A binder for this site on the DUF5348 domain-containing protein from Paenibacillus faced a mixed chemical problem. The surface ran across strands, loops and helices, with aromatic and aliphatic side chains lying among charged ones. Covering nonpolar groups generally favors association, while taking water away from a charge is costly unless a partner replaces it.

Target sequence: MTKDTMLQELLNLEVQLKEITHGLRQIEDTWSDHFDPADPDDMYLCSTFAKVEDKLSAVRRLIQGIGAQVIAQGTLIKNADGQYAIGNTGIMLTAGSAVEVLFRSSEQDAEWIESGVELCGEEYTLTGFPRLDLEGLTVRVKQYPSE

Starting design, a 94-residue minibinder: DILLEERKNLLKEYLRYKMERADREIEELRKKNEAVDEKVEKVKEEAEKRVEEIEEAIDDGESDLKLPRKAVDGLLDYLSDAILDIKLKIRFNQ

All structures and outcomes here were computed, and none was confirmed by experiment.

At the start, the binder's first helix lay against the target's strands and the loop around F129. Its third helix reached from target D109 and E111 across to the target's helices. Each mutant was made from the best design so far and compared with it, and all mutated positions belong to the binder.

## Mutant 1: positions 2 and 13

The short version for I to M at position 2 with E to A at position 13 was a large predicted gain in binding. Both sat in the first helix. I2 had no stable partner, and M2 only grazed target L137. E13 had touched target F129 and formed a salt bridge with R131, whereas A13 kept just F129. Binder L10 moved from target F129 and L132 toward V101 and I113. A small side chain may have let the helix settle differently, but neither mutation was tested alone. Both were carried forward.

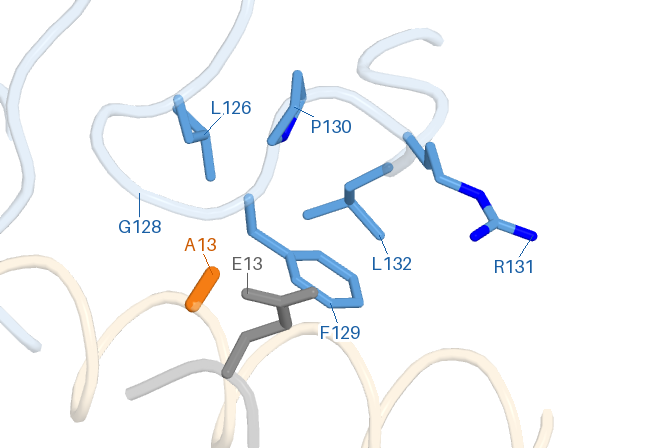
E to A at position 13 near target F129 and R131, with the old side chain gray, the new one orange and target residues blue. These views use one predicted model apiece and draw its polar contacts as dashes; a bond that most other predictions lack is treated as absent in the text.

## Mutant 2: positions 10 and 64

Next came L to Q at position 10 with D to V at position 64, and predicted affinity worsened sharply. L10 had nestled among target V101, F103 and I113, while the loop residue D64 only brushed target S105 and S106. The mutant could not be placed reliably on the target. A polar amide in a nonpolar patch was a plausible cause, although V64 may have contributed. Both were dropped.

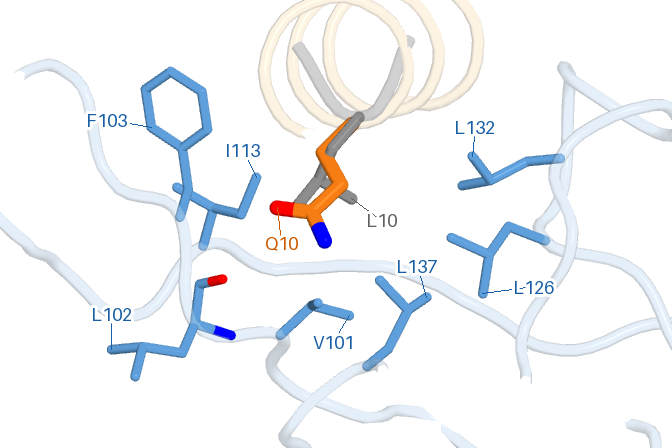
L to Q at position 10, laid onto the earlier design's pose, near target V101, F103 and I113.

## Mutant 3: position 17

With Y to E at position 17, the modelled interaction lost strength. Y17, in the first helix, had covered target E114, S115, G116 and T127 and hydrogen-bonded to E114. E17 reached only T127 and G128. Glutamate offered less surface than the ring and brought negative charge toward an acidic strand, either of which could have hurt. Tyrosine stayed.

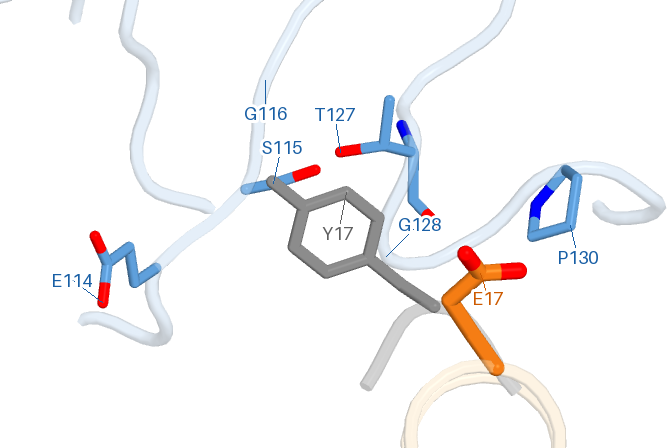
Y to E at position 17, with target E114, S115, G116, T127 and G128.

## Mutant 4: position 14

After Y to H at position 14, the binder showed a predicted gain in affinity. Both rings lay against target I113 and E114, but histidine added a hydrogen bond to the E114 backbone. Its compact ring, with nitrogens able to bond, seemed suited to this strand. Nearby, binder Y17 lost its hydrogen bond to E114, A13 reached target L126, and L10 traded target F103 and I113 for L137. This became the best design so far.

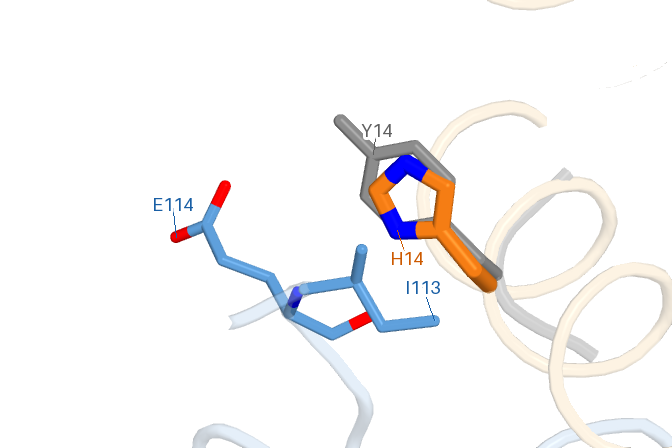
Y to H at position 14 beside target I113 and E114.

## Mutant 5: position 7

R to E at position 7 gave a much worse binder in the prediction. R7, in the first helix, had rested along target R104 and hydrogen-bonded to its backbone. With E7, no dependable arrangement of the complex emerged. Glutamate might look like a natural partner for the target's arginine, but it is shorter and cannot donate a hydrogen bond to a backbone carbonyl. That probably mattered more, and R7 was retained.

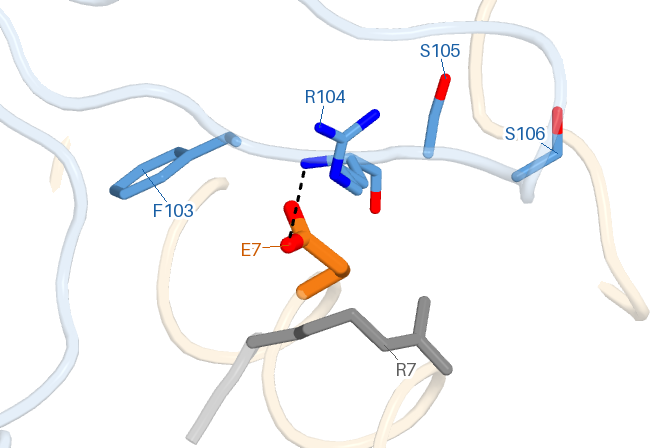
R to E at position 7, with target F103, R104, S105 and S106.

## Mutant 6: position 10

The binder bearing L to I at position 10 was predicted to engage the target more tightly. Leucine had been touching target V101 and L137. Isoleucine kept both and also reached F103 and I113. The two residues are isomers, so the advantage probably came from shape, with the branch nearer the backbone fitting this nonpolar patch better. The mutation was carried forward.

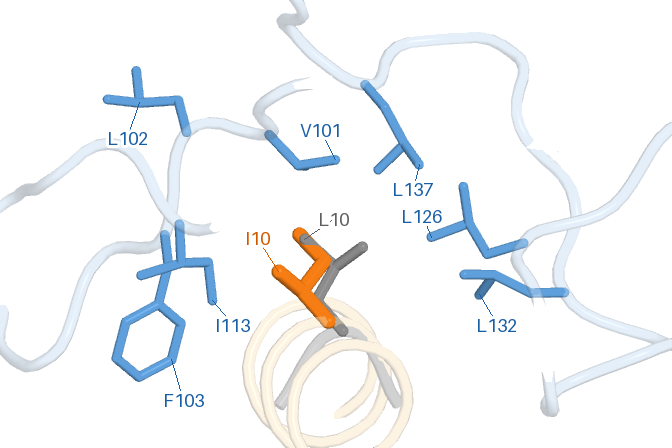
L to I at position 10 among target V101, F103, I113 and L137.

## Mutant 7: positions 13 and 84

For A to N at position 13 with L to K at position 84, the short version was likely much worse binding. A13 had sat against target L126, and L84, in the third helix, against target K51 and D54. The mutant's placement was too uncertain to read contacts from. Asparagine could have crowded L126, or lysine could have been repelled by K51, and the two effects could not be separated. Neither mutation was kept.

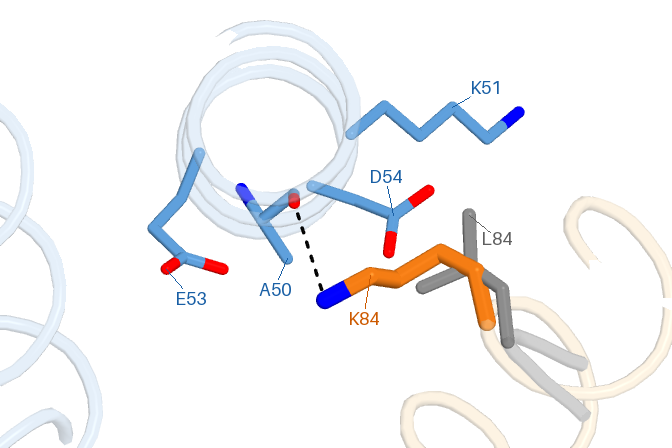
L to K at position 84 near target K51 and D54.

## Mutant 8: position 17

Y to Q at position 17 followed, and computed affinity fell steeply. Glutamine held target S115 and T127 but let go of E114 and G116. A new salt bridge from binder R21 to target E114 did not compensate. Since a neutral replacement also lost ground, charge alone seemed an incomplete explanation for the glutamate result, and the missing ring was a likelier common cause. Y17 remained.

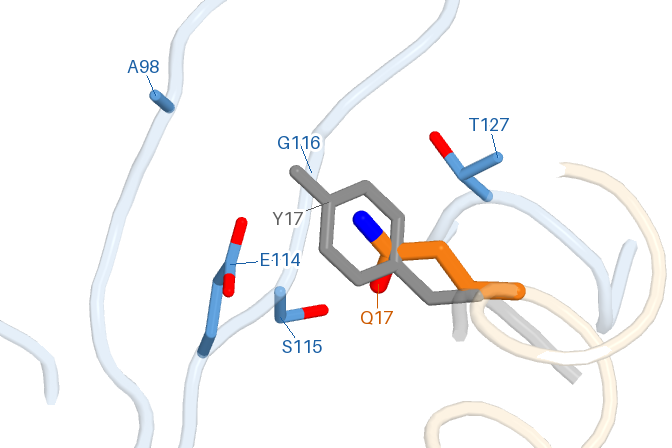
Y to Q at position 17, with target E114, S115, G116 and T127.

## Mutant 9: position 17

The interaction made by Y to W at position 17 was predicted to be far weaker. Tryptophan met target T127, G128 and P130, abandoning the E114 to G116 stretch that tyrosine had covered. Binder I10 also lost target I113. Aromaticity was apparently insufficient: all three replacements suggested that the particular size and shape of tyrosine mattered. The mutation was discarded.

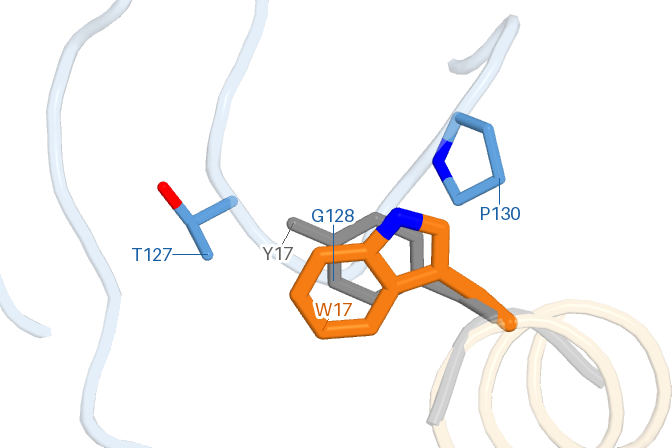
Y to W at position 17, with the old binder laid onto the new pose, near target T127, G128 and P130.

## Mutant 10: position 91

After R to F at position 91, predicted affinity stayed about level. R91, late in the third helix, had hydrogen-bonded to the backbone of target E28 and formed a salt bridge with D29. F91 instead leaned on target E28, W31 and C46. Nonpolar contact seemed to make up for the lost polar bonds, but with no clear gain, arginine stayed.

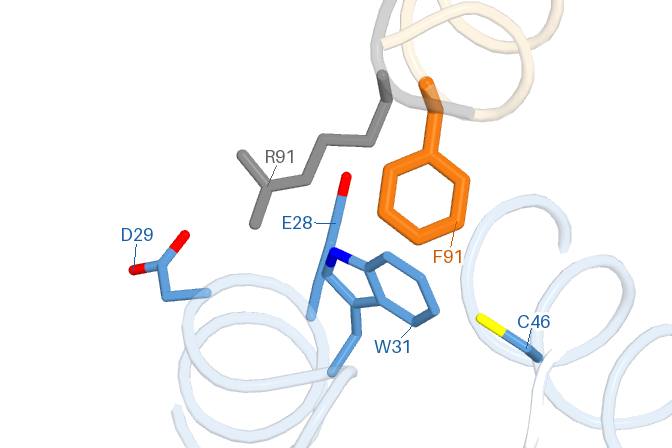
R to F at position 91 among target E28, D29, W31 and C46.

## Mutant 11: positions 13 and 18

A to M at position 13 with K to M at position 18 made a worse binder, as modelled. M13 left alanine's partner, target L126, for F129, P130, R131 and L132. M18 lost lysine's salt bridge to target E114 and found no lasting substitute. The binder shifted on the target, perhaps pushed by the added bulk or released by the broken bridge. Both mutations were set aside.

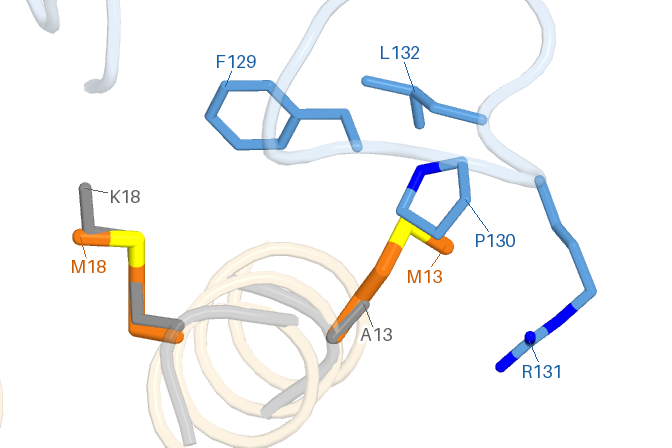
A to M at position 13 and K to M at position 18, with the old binder laid onto the new pose, and target F129 through L132.

## Mutant 12: position 20

The binder bearing Y in place of E at position 20 was expected to hold the target about as tightly as before. E20, in the first helix, had been near the like charge of target E118. Tyrosine removed that pairing and touched target T127, but the salt bridge from binder D81 to target K55 disappeared. These changes may have cancelled out, and E20 was kept.

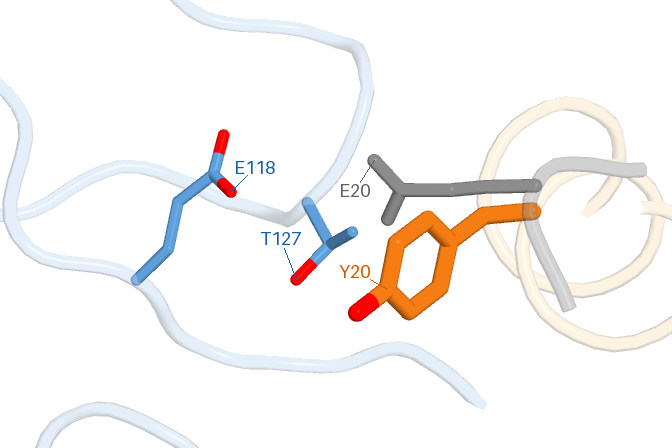
E to Y at position 20 near target E118 and T127.

## Mutant 13: positions 16 and 84

R to L at position 16 with L to Y at position 84 meant, in short, likely much worse binding. R16 had touched target G128 and F129 and hydrogen-bonded to the G128 backbone. L16 kept only the contact with G128, having no side-chain donor. Y84 retained target D54 but lost K51, as did binder L88. Either site could have caused the decline, and neither mutation went forward.

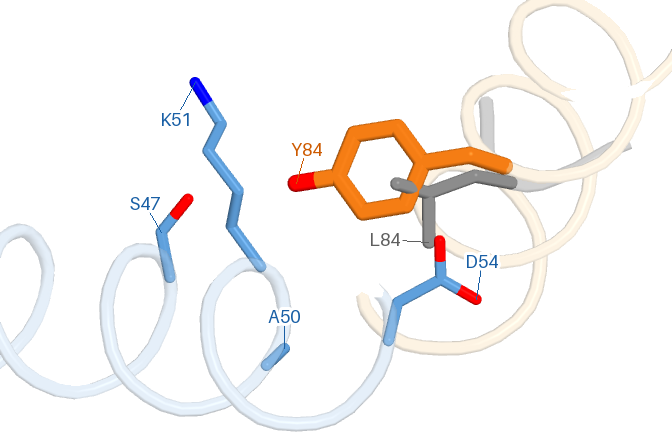
L to Y at position 84, with target S47, A50, K51 and D54.

## Mutant 14: positions 9 and 18

With N to W at position 9 and K to E at position 18, predicted affinity worsened greatly. N9 had touched target F129 and L132, whereas W9 met R131 and L132. The charge reversal removed the salt bridge to target E114. The binder shifted, and its R7 lost the hydrogen bonds to the target backbone at R104 and S105. Both position 18 mutants had therefore moved, hinting that lysine helped locate the helix, although each carried a second mutation. This pair was dropped.

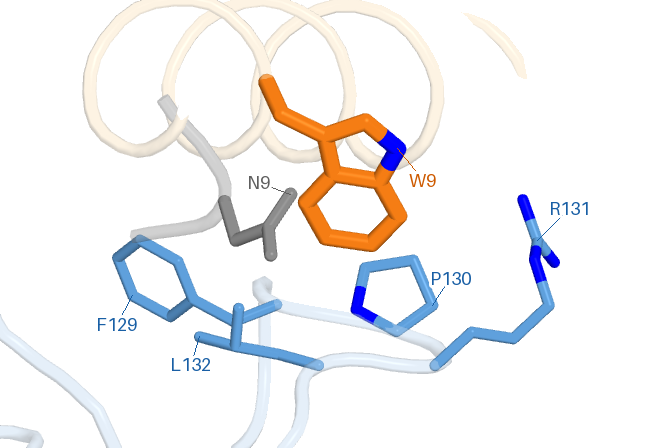
N to W at position 9 beside target F129, R131 and L132.

## Mutant 15: position 65

The modelled interaction lost strength with L to M at position 65. Both loop residues touched target F103 and made a backbone-to-backbone hydrogen bond with S105, so their own contacts did not explain the result. Binder R7 did lose its bond to the S105 backbone, possibly an indirect cost. Leucine stayed.

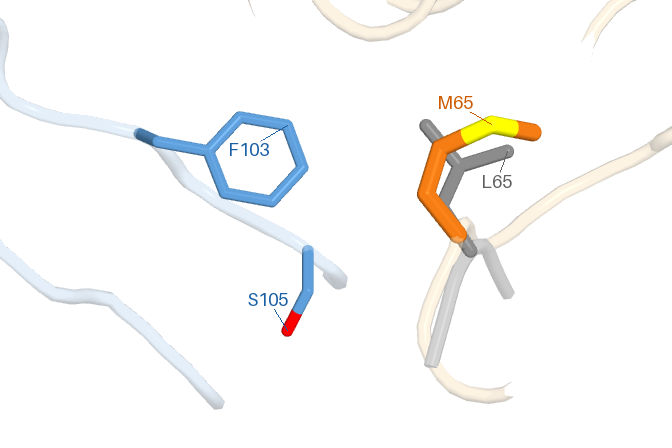
L to M at position 65 beside target F103 and S105.

## Mutant 16: position 6

E to I at position 6 left predicted affinity roughly unchanged. E6, in the first helix, had lain against target L137, which the shorter isoleucine only skimmed. A more hydrophobic side chain presumably offered little without the reach to cover its partner. The mutation was not adopted.

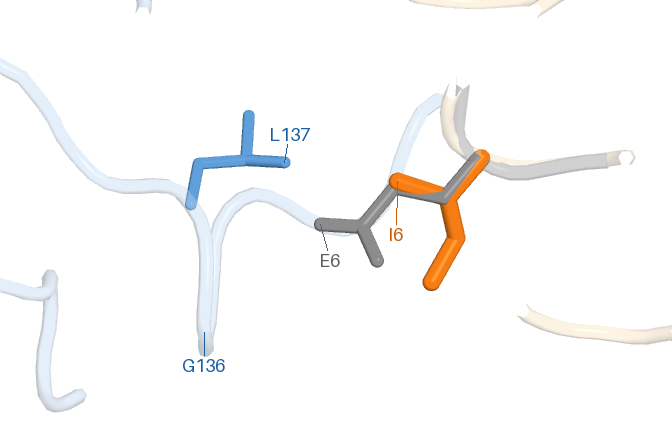
E to I at position 6 near target G136 and L137.

## What the target wanted

The overall best was mutant 6, carrying M2, I10, A13 and H14. Its interface was modelled with confidence, and it was predicted to bind far better than the starting design.

Final design: DMLLEERKNILKAHLRYKMERADREIEELRKKNEAVDEKVEKVKEEAEKRVEEIEEAIDDGESDLKLPRKAVDGLLDYLSDAILDIKLKIRFNQ

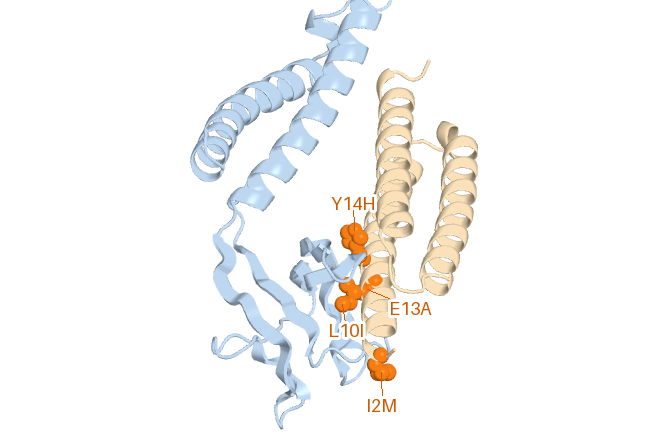
The final complex, with the target pale blue, the binder pale orange and side chains that differ from the start as orange spheres.

The predictions favored a closely fitted first helix. They preferred isoleucine at binder position 10 against target V101, F103, I113 and L137, histidine at 14 to bond with the E114 backbone, and tyrosine at 17 across E114 to G116 and T127. Arginine at 7 served as a donor to the target backbone, and leucine was preferred to methionine at 65 beside F103.

Paired mutations gave less certain support for a small residue at binder position 13, arginine at 16, lysine at 18 and leucine at 84. Binder K66, R69 and D81 formed salt bridges with target D109, E111 and K55, and F92 met target W31, M43 and C46, but these positions were never varied. Positions 6, 20 and 91 tolerated the replacements tried without benefit.

The predictions argued against an acid at position 7, against glutamate, glutamine or tryptophan at 17 and, more tentatively, against a polar group at 10 or added bulk at 9 and 13. Overall, they favored matching shape and bonding to the target's backbone over simply adding hydrophobic surface.